Designing a minibinder for a Planktothrix DUF3102 domain

The binder covers a largely helical surface of a DUF3102 domain-containing protein from Planktothrix sp., where hydrophobic side chains lie among charged and polar ones. Every structure and change in binding described here is computed, not measured.

Target sequence: AMLDNVAVAELTTASRKATSLANPFAVEGLDKDTFYGSLPPKKAGQLKDLELDTVQSVANDIKLKIKIGRNLIQAKKLLKHGEFVNWLKICFAWSEDTANNQMQLARAFENNPNIAKFKPT

Starting binder, 87 residues: QKSSKKKSLFLNFIEIFSGLLLVMEYEAEDSPKGKKLIRLAREFLSEIDENNLDDLIEFFNKFLAAISEDDVEELEDFLERFRRRRQ

Each round edits the template, meaning the best design so far, and is judged against it. Edited residues belong to the binder, and the residues they contact belong to the target.

Problem 1. In the binder's first helix, Leu22 grazes Val58 and Ala28 grazes Leu11. Do L22W and A28G leave predicted binding intact?

Solution. No, they impair it, and no reliable pose emerges. Tryptophan may be too bulky here, or glycine may destabilize the helix.

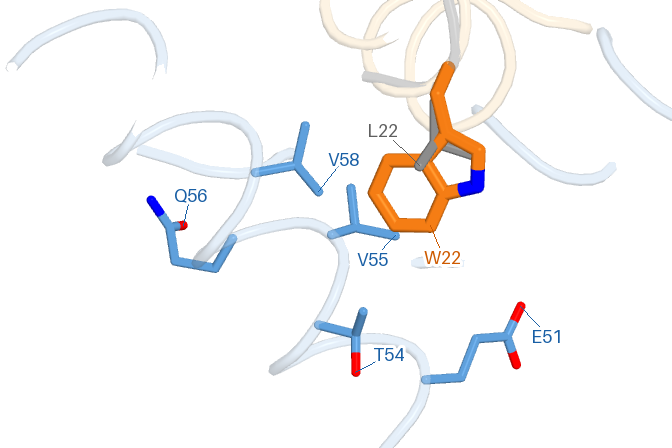
L22W overlaid on the template's pose near Val55 and Val58, with the old side chain gray, the new one orange and target residues blue. The close-ups each come from a single predicted structure, whose polar contacts are dashed; a bond that most other predictions lack is treated as absent in the text.

Problem 2. Lys5 forms a salt bridge with Asp97. Tyr26 hydrogen-bonds to Lys32 and Glu51 and packs against Glu51, Leu52 and Val55. Comment on whether K5F with Y26H favours or disfavours predicted binding.

Solution. The pair does neither. In a shifted pose, Phe5 still rests on Asp97, while His26 keeps Glu51 and Val55. The salt bridge therefore seems dispensable.

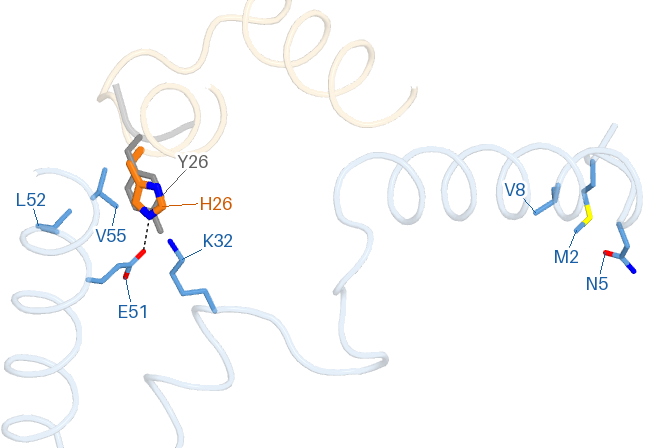
Y26H with Lys32, Glu51, Leu52 and Val55.

Problem 3. Leu9 packs against Asn101, Leu22 grazes Val58, and Gly34 in the second helix has no lasting contact. Is it true that L9H, L22V and G34L would leave predicted binding unaffected?

Solution. Yes, essentially. His9 adds a hydrogen bond to Asn101, Val22 brushes Val55, and Leu34 finds no partner. The pose shifts and binder Ile67 loses Ile115, perhaps cancelling any gain.

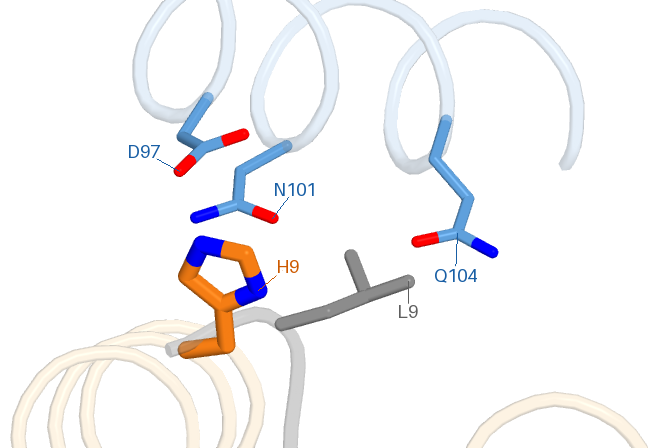
L9H with Asp97, Asn101 and Gln104.

Problem 4. Ile16 contacts Lys65 and Leu105. In the third helix, Phe60 lies against Ala108 and Phe109, and Asn61 skims Ala108 and Asn112. Could I16W, F60V and N61I cost the binder some modelled grip?

Solution. Yes, the predicted grip loosens, with no trustworthy pose. Trp16 may crowd its site, or Val60 may be too small to replace a ring.

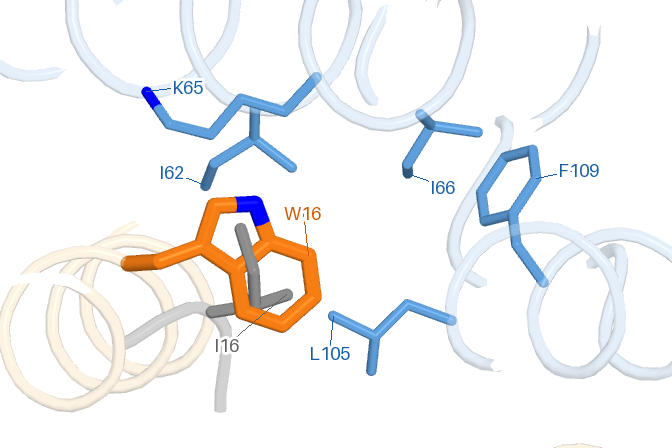
I16W with Ile62, Lys65, Leu105 and Phe109.

Problem 5. Glu27 just reaches Phe118, while Leu64 packs against Ala108, Phe109, Asn112 and Ile115. If the binder carried E27M and L64V, would predicted binding get stronger?

Solution. No, it would stay about the same. The pose shifts and Met27 settles against Phe118, but the shorter Val64 keeps only Asn112, and binder Ala65 loses its backbone hydrogen bond to that residue. Gain and loss may balance.

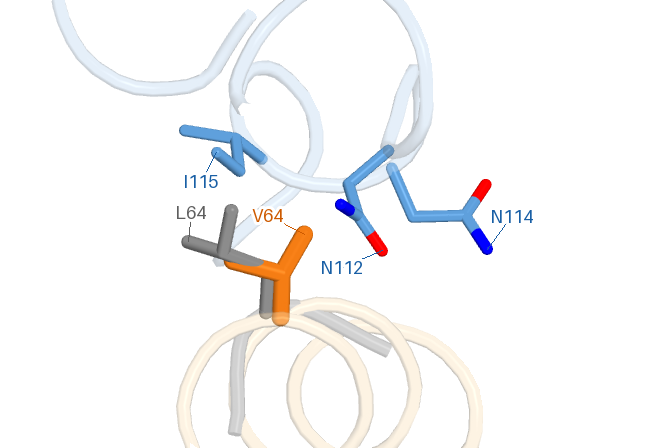
L64V with Asn112, Asn114 and Ile115.

Problem 6. Gly19 sits in faint contact with Val58 and Ile62, as Glu27 does with Phe118. Do G19K and E27M give better predicted affinity than the template has?

Solution. Yes, and this becomes the template. In a shifted pose, Lys19 lies across Val58 and Ile62 and forms a salt bridge with Asp61, despite the like charge of target Lys65 nearby. Met27 packs against Phe118 and Pro120. Both edits plausibly cover hydrophobic surface that was poorly used.

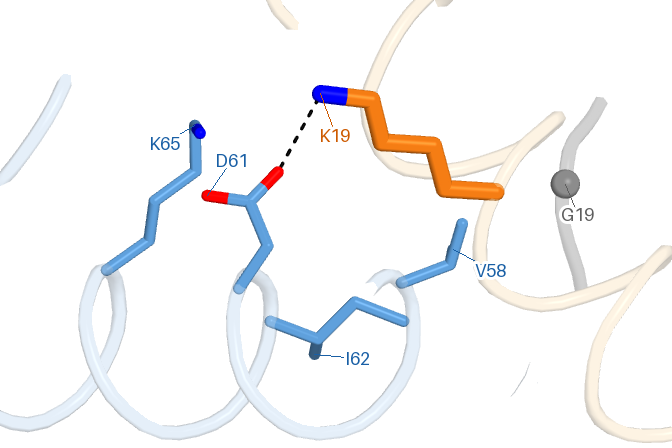
G19K with Val58, Asp61, Ile62 and Lys65.

Problem 7. Val23 packs against Val58 and Ala59, and Tyr26 retains its hydrogen bonds to Lys32 and Glu51. Do V23T and Y26F leave predicted binding intact?

Solution. No, they impair it severely, leaving no credible pose. Threonine brings a hydroxyl to a nonpolar patch, while phenylalanine removes one from polar partners. Either could be responsible.

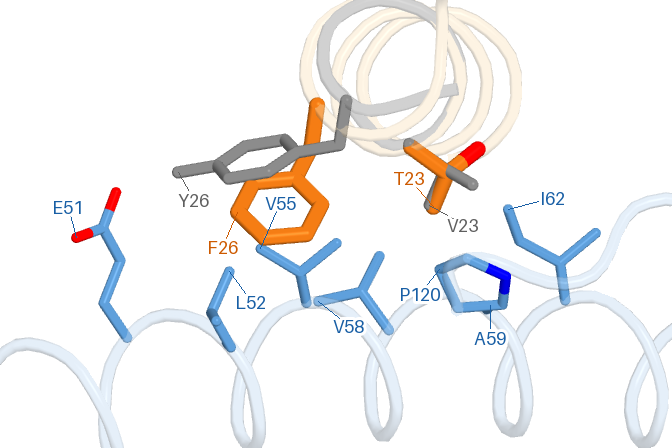
V23T and Y26F overlaid on the template's pose near Glu51, Val55, Val58 and Ala59.

Problem 8. Val23 rests on Val58 and Ala59, and Leu64 spans Ala108, Phe109, Asn112 and Ile115. Comment on whether V23H with L64I favours or disfavours predicted binding.

Solution. The pair strongly disfavours it, and the pose is uncertain. Since position 64 tolerated valine, suspicion falls on the larger, polar His23, though neither edit is tested alone.

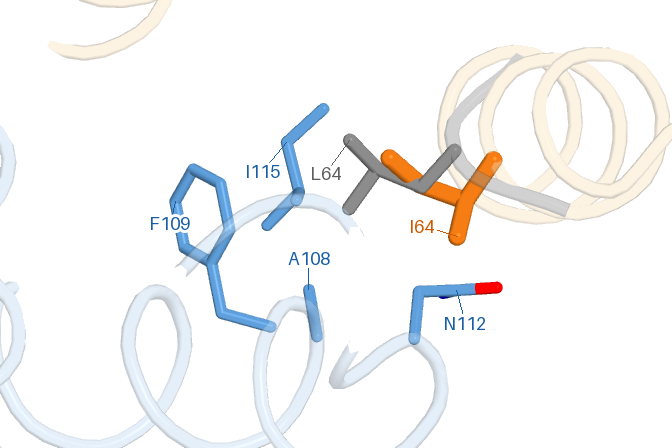
L64I overlaid on the template's pose near Ala108, Phe109, Asn112 and Ile115.

Problem 9. Leu20 packs against Ile115, and Arg42 in the second helix grazes Leu21. Is it true that L20A and R42I would leave predicted binding unaffected?

Solution. No, it would drop. The binder shifts, bringing Ala20 and Val23 against the target's Phe118, while Ile42 has no steady partner. Binder Ile16, Phe60 and Ile67 each lose a contact, suggesting that leucine's bulk helps seat the helices.

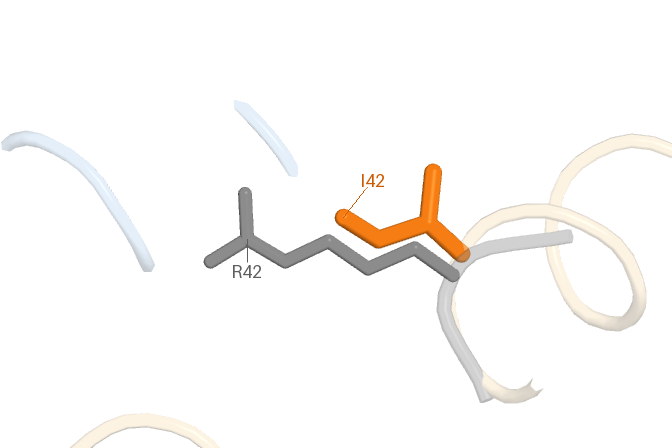
R42I, with no target residue close enough to draw.

Problem 10. Ile16 contacts Ile62 and Leu105, Met24 brushes Phe118, and Phe60 covers Ala108 and Phe109. Could I16L, M24E and F60H cost the binder some modelled grip?

Solution. No, the predicted grip tightens, and all three enter the template. Leu16 adds Lys65 and Phe109, Glu24 hydrogen-bonds to Asn112 and Asn114, and His60 preserves the ring's packing. As the pose shifts, binder Phe13 trades Gln104 for Ala108 and Phe109, while Met27 loses Pro120 and Leu64 loses Phe109. Closer packing and the new hydrogen bonds may share the credit.

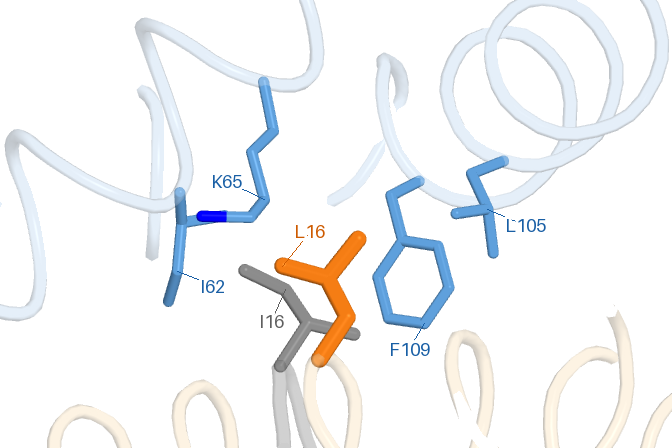
I16L with Ile62, Lys65, Leu105 and Phe109.

Problem 11. Leu9 packs against Asn101, Gln104 and Leu105, Phe13 against Leu105, Ala108 and Phe109, and Leu64 against Asn112. If the binder carried L9S, F13L and L64M, would predicted binding get stronger?

Solution. No, it would weaken sharply, with no dependable pose. Shrinking two neighbours on one helix face probably uncovers the patch around Leu105.

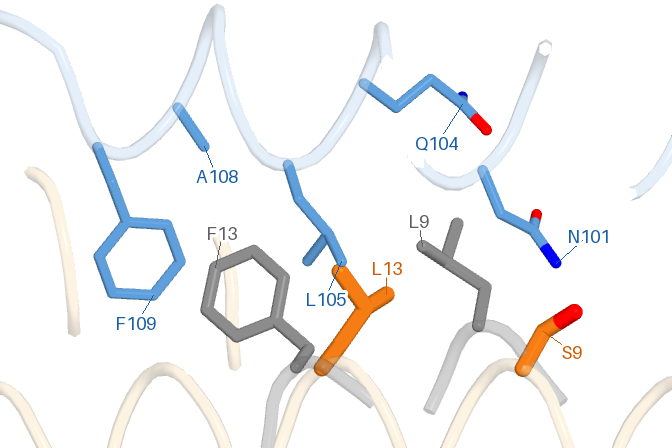
L9S and F13L overlaid on the template's pose near Asn101, Leu105 and Phe109.

Problem 12. Lys5 pairs with Asp97, and Leu40 in the second helix has no lasting contact. Do K5Y and L40I give better predicted affinity than the template has?

Solution. Yes, and both are carried forward. Tyr5 packs against Asp97, Asn100 and Asn101, hydrogen-bonding to Gln104 and the backbone of Asn100. Binder Tyr26 regains its bond to Lys32, while binder Ser8 loses one to Asn101. Ile40 stays off the interface, so tyrosine is the likelier cause, offering a hydroxyl that Phe5 lacked.

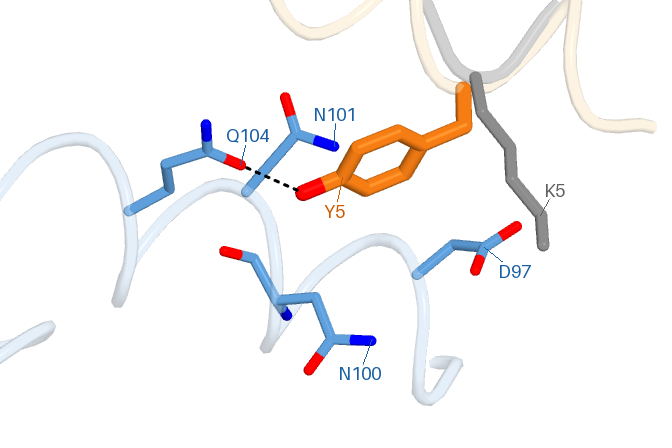
K5Y with Asp97, Asn100, Asn101 and Gln104.

Problem 13. Ser8 skims Asn101, and Asp30, in a loop, has no steady partner. Do S8E and D30K leave predicted binding intact?

Solution. Yes, essentially untouched. Glu8 only brushes Thr98 and Asn101, and Lys30 stays free, so both seem peripheral. The pose shifts, letting binder His60 hydrogen-bond to the backbone of Ala108 without evident benefit.

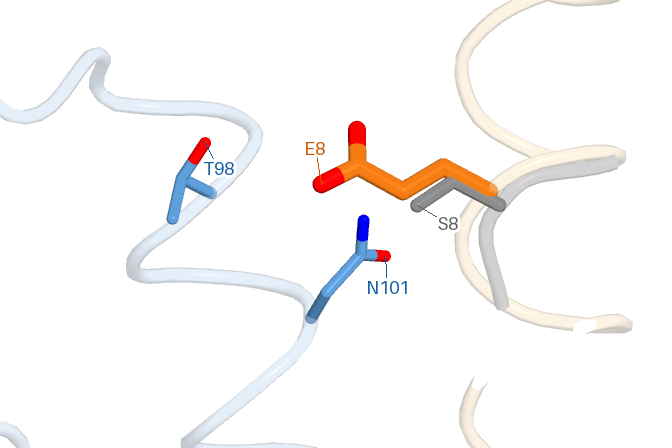
S8E with Thr98 and Asn101.

Problem 14. Tyr26 bonds to Lys32 and Glu51 and packs against Leu52 and Val55, whereas Glu50, in a loop, makes no lasting contact. Comment on whether Y26R with E50P favours or disfavours predicted binding.

Solution. The pair heavily disfavours it, and no convincing pose remains. Arginine lacks the ring shared by tyrosine and histidine and may repel Lys32. Proline could also distort the binder's loop.

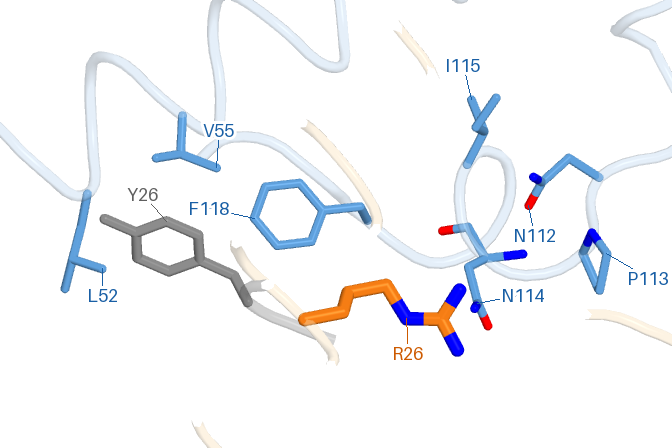
Y26R overlaid on the template's pose, with Leu52, Val55, Ile115 and Phe118 drawn.

Problem 15. Phe13 covers Leu105, Ala108 and Phe109, and Leu22 rests on Val58. Is it true that F13A and L22F would leave predicted binding unaffected?

Solution. No, it would fall. Ala13 keeps only Phe109, and in the shifted pose binder Leu16 and Leu20 also lose packing. Phe22 adds Val55, but neither this nor new contacts from binder Val23 and Ile57 appears to make up for the missing ring.

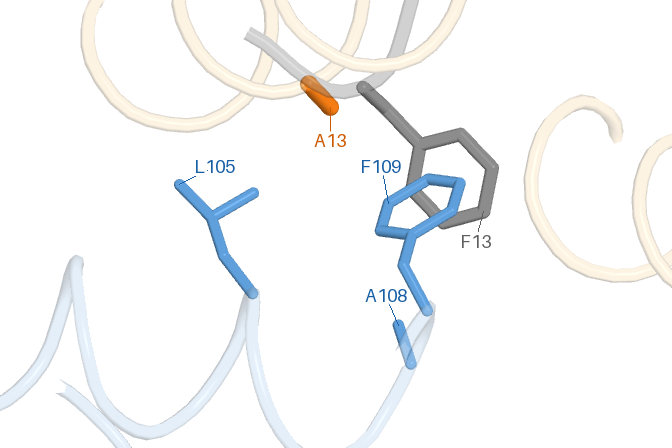
F13A with Leu105, Ala108 and Phe109.

Problem 16. Phe10 and Glu15 in the first helix, and Glu50 in a loop, all lack steady target contacts. Could F10N, E15Q and E50Q cost the binder some modelled grip?

Solution. Yes, the predicted grip loosens greatly, and the pose is unresolved. The contacts do not explain this, though Phe10 may support the binder's own fold.

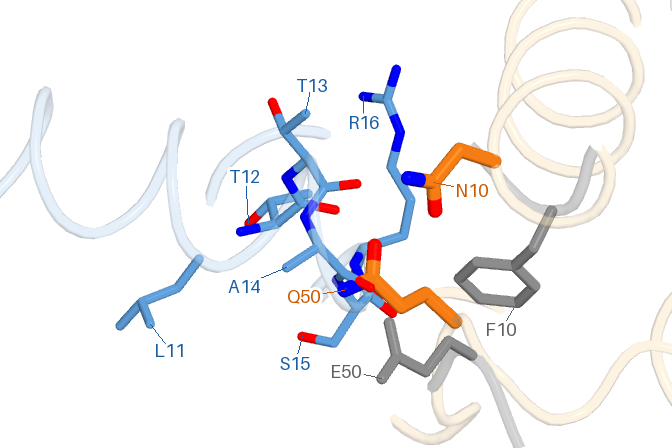
F10N and E50Q overlaid on the template's pose, with target residues Leu11 through Arg16.

The best design comes from round 12 and carries K5Y, I16L, G19K, M24E, E27M, L40I and F60H. Its modelled interface is confident, and its predicted binding is far better than the starting binder's.

Final sequence: QKSSYKKSLFLNFIELFSKLLLVEEYMAEDSPKGKKLIRIAREFLSEIDENNLDDLIEFHNKFLAAISEDDVEELEDFLERFRRRRQ

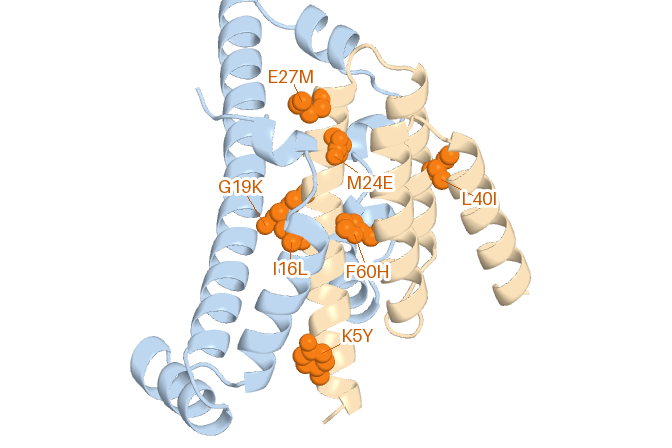
The final complex, with the target pale blue, the binder pale orange and the changed side chains as orange spheres.

The predictions favour a binder whose first helix carries most of the interface. Its hydrophobic face uses Leu9, Phe13, Leu16 and Leu20 to cover the target around Leu105, Phe109 and Ile115, with a small nonpolar Val23 against Val58 and Ala59, and Met27 against Phe118. From the third helix, a ring at position 60 covers Ala108 and Phe109.

Polar parts of the target favour side chains that both pack and bond: Tyr5 near Asn100 and Gln104, Lys19 reaching Asp61, Glu24 at Asn112 and Asn114, and a hydrogen-bonding ring at 26 beside Glu51.

Because edits come in groups, the cautions are inferences. The predictions argue against shrinking binder positions 13 and 20, placing tryptophan at 16 or 22, making 23 polar, putting phenylalanine or arginine at 26, and assuming that a residue without target contacts is free to change.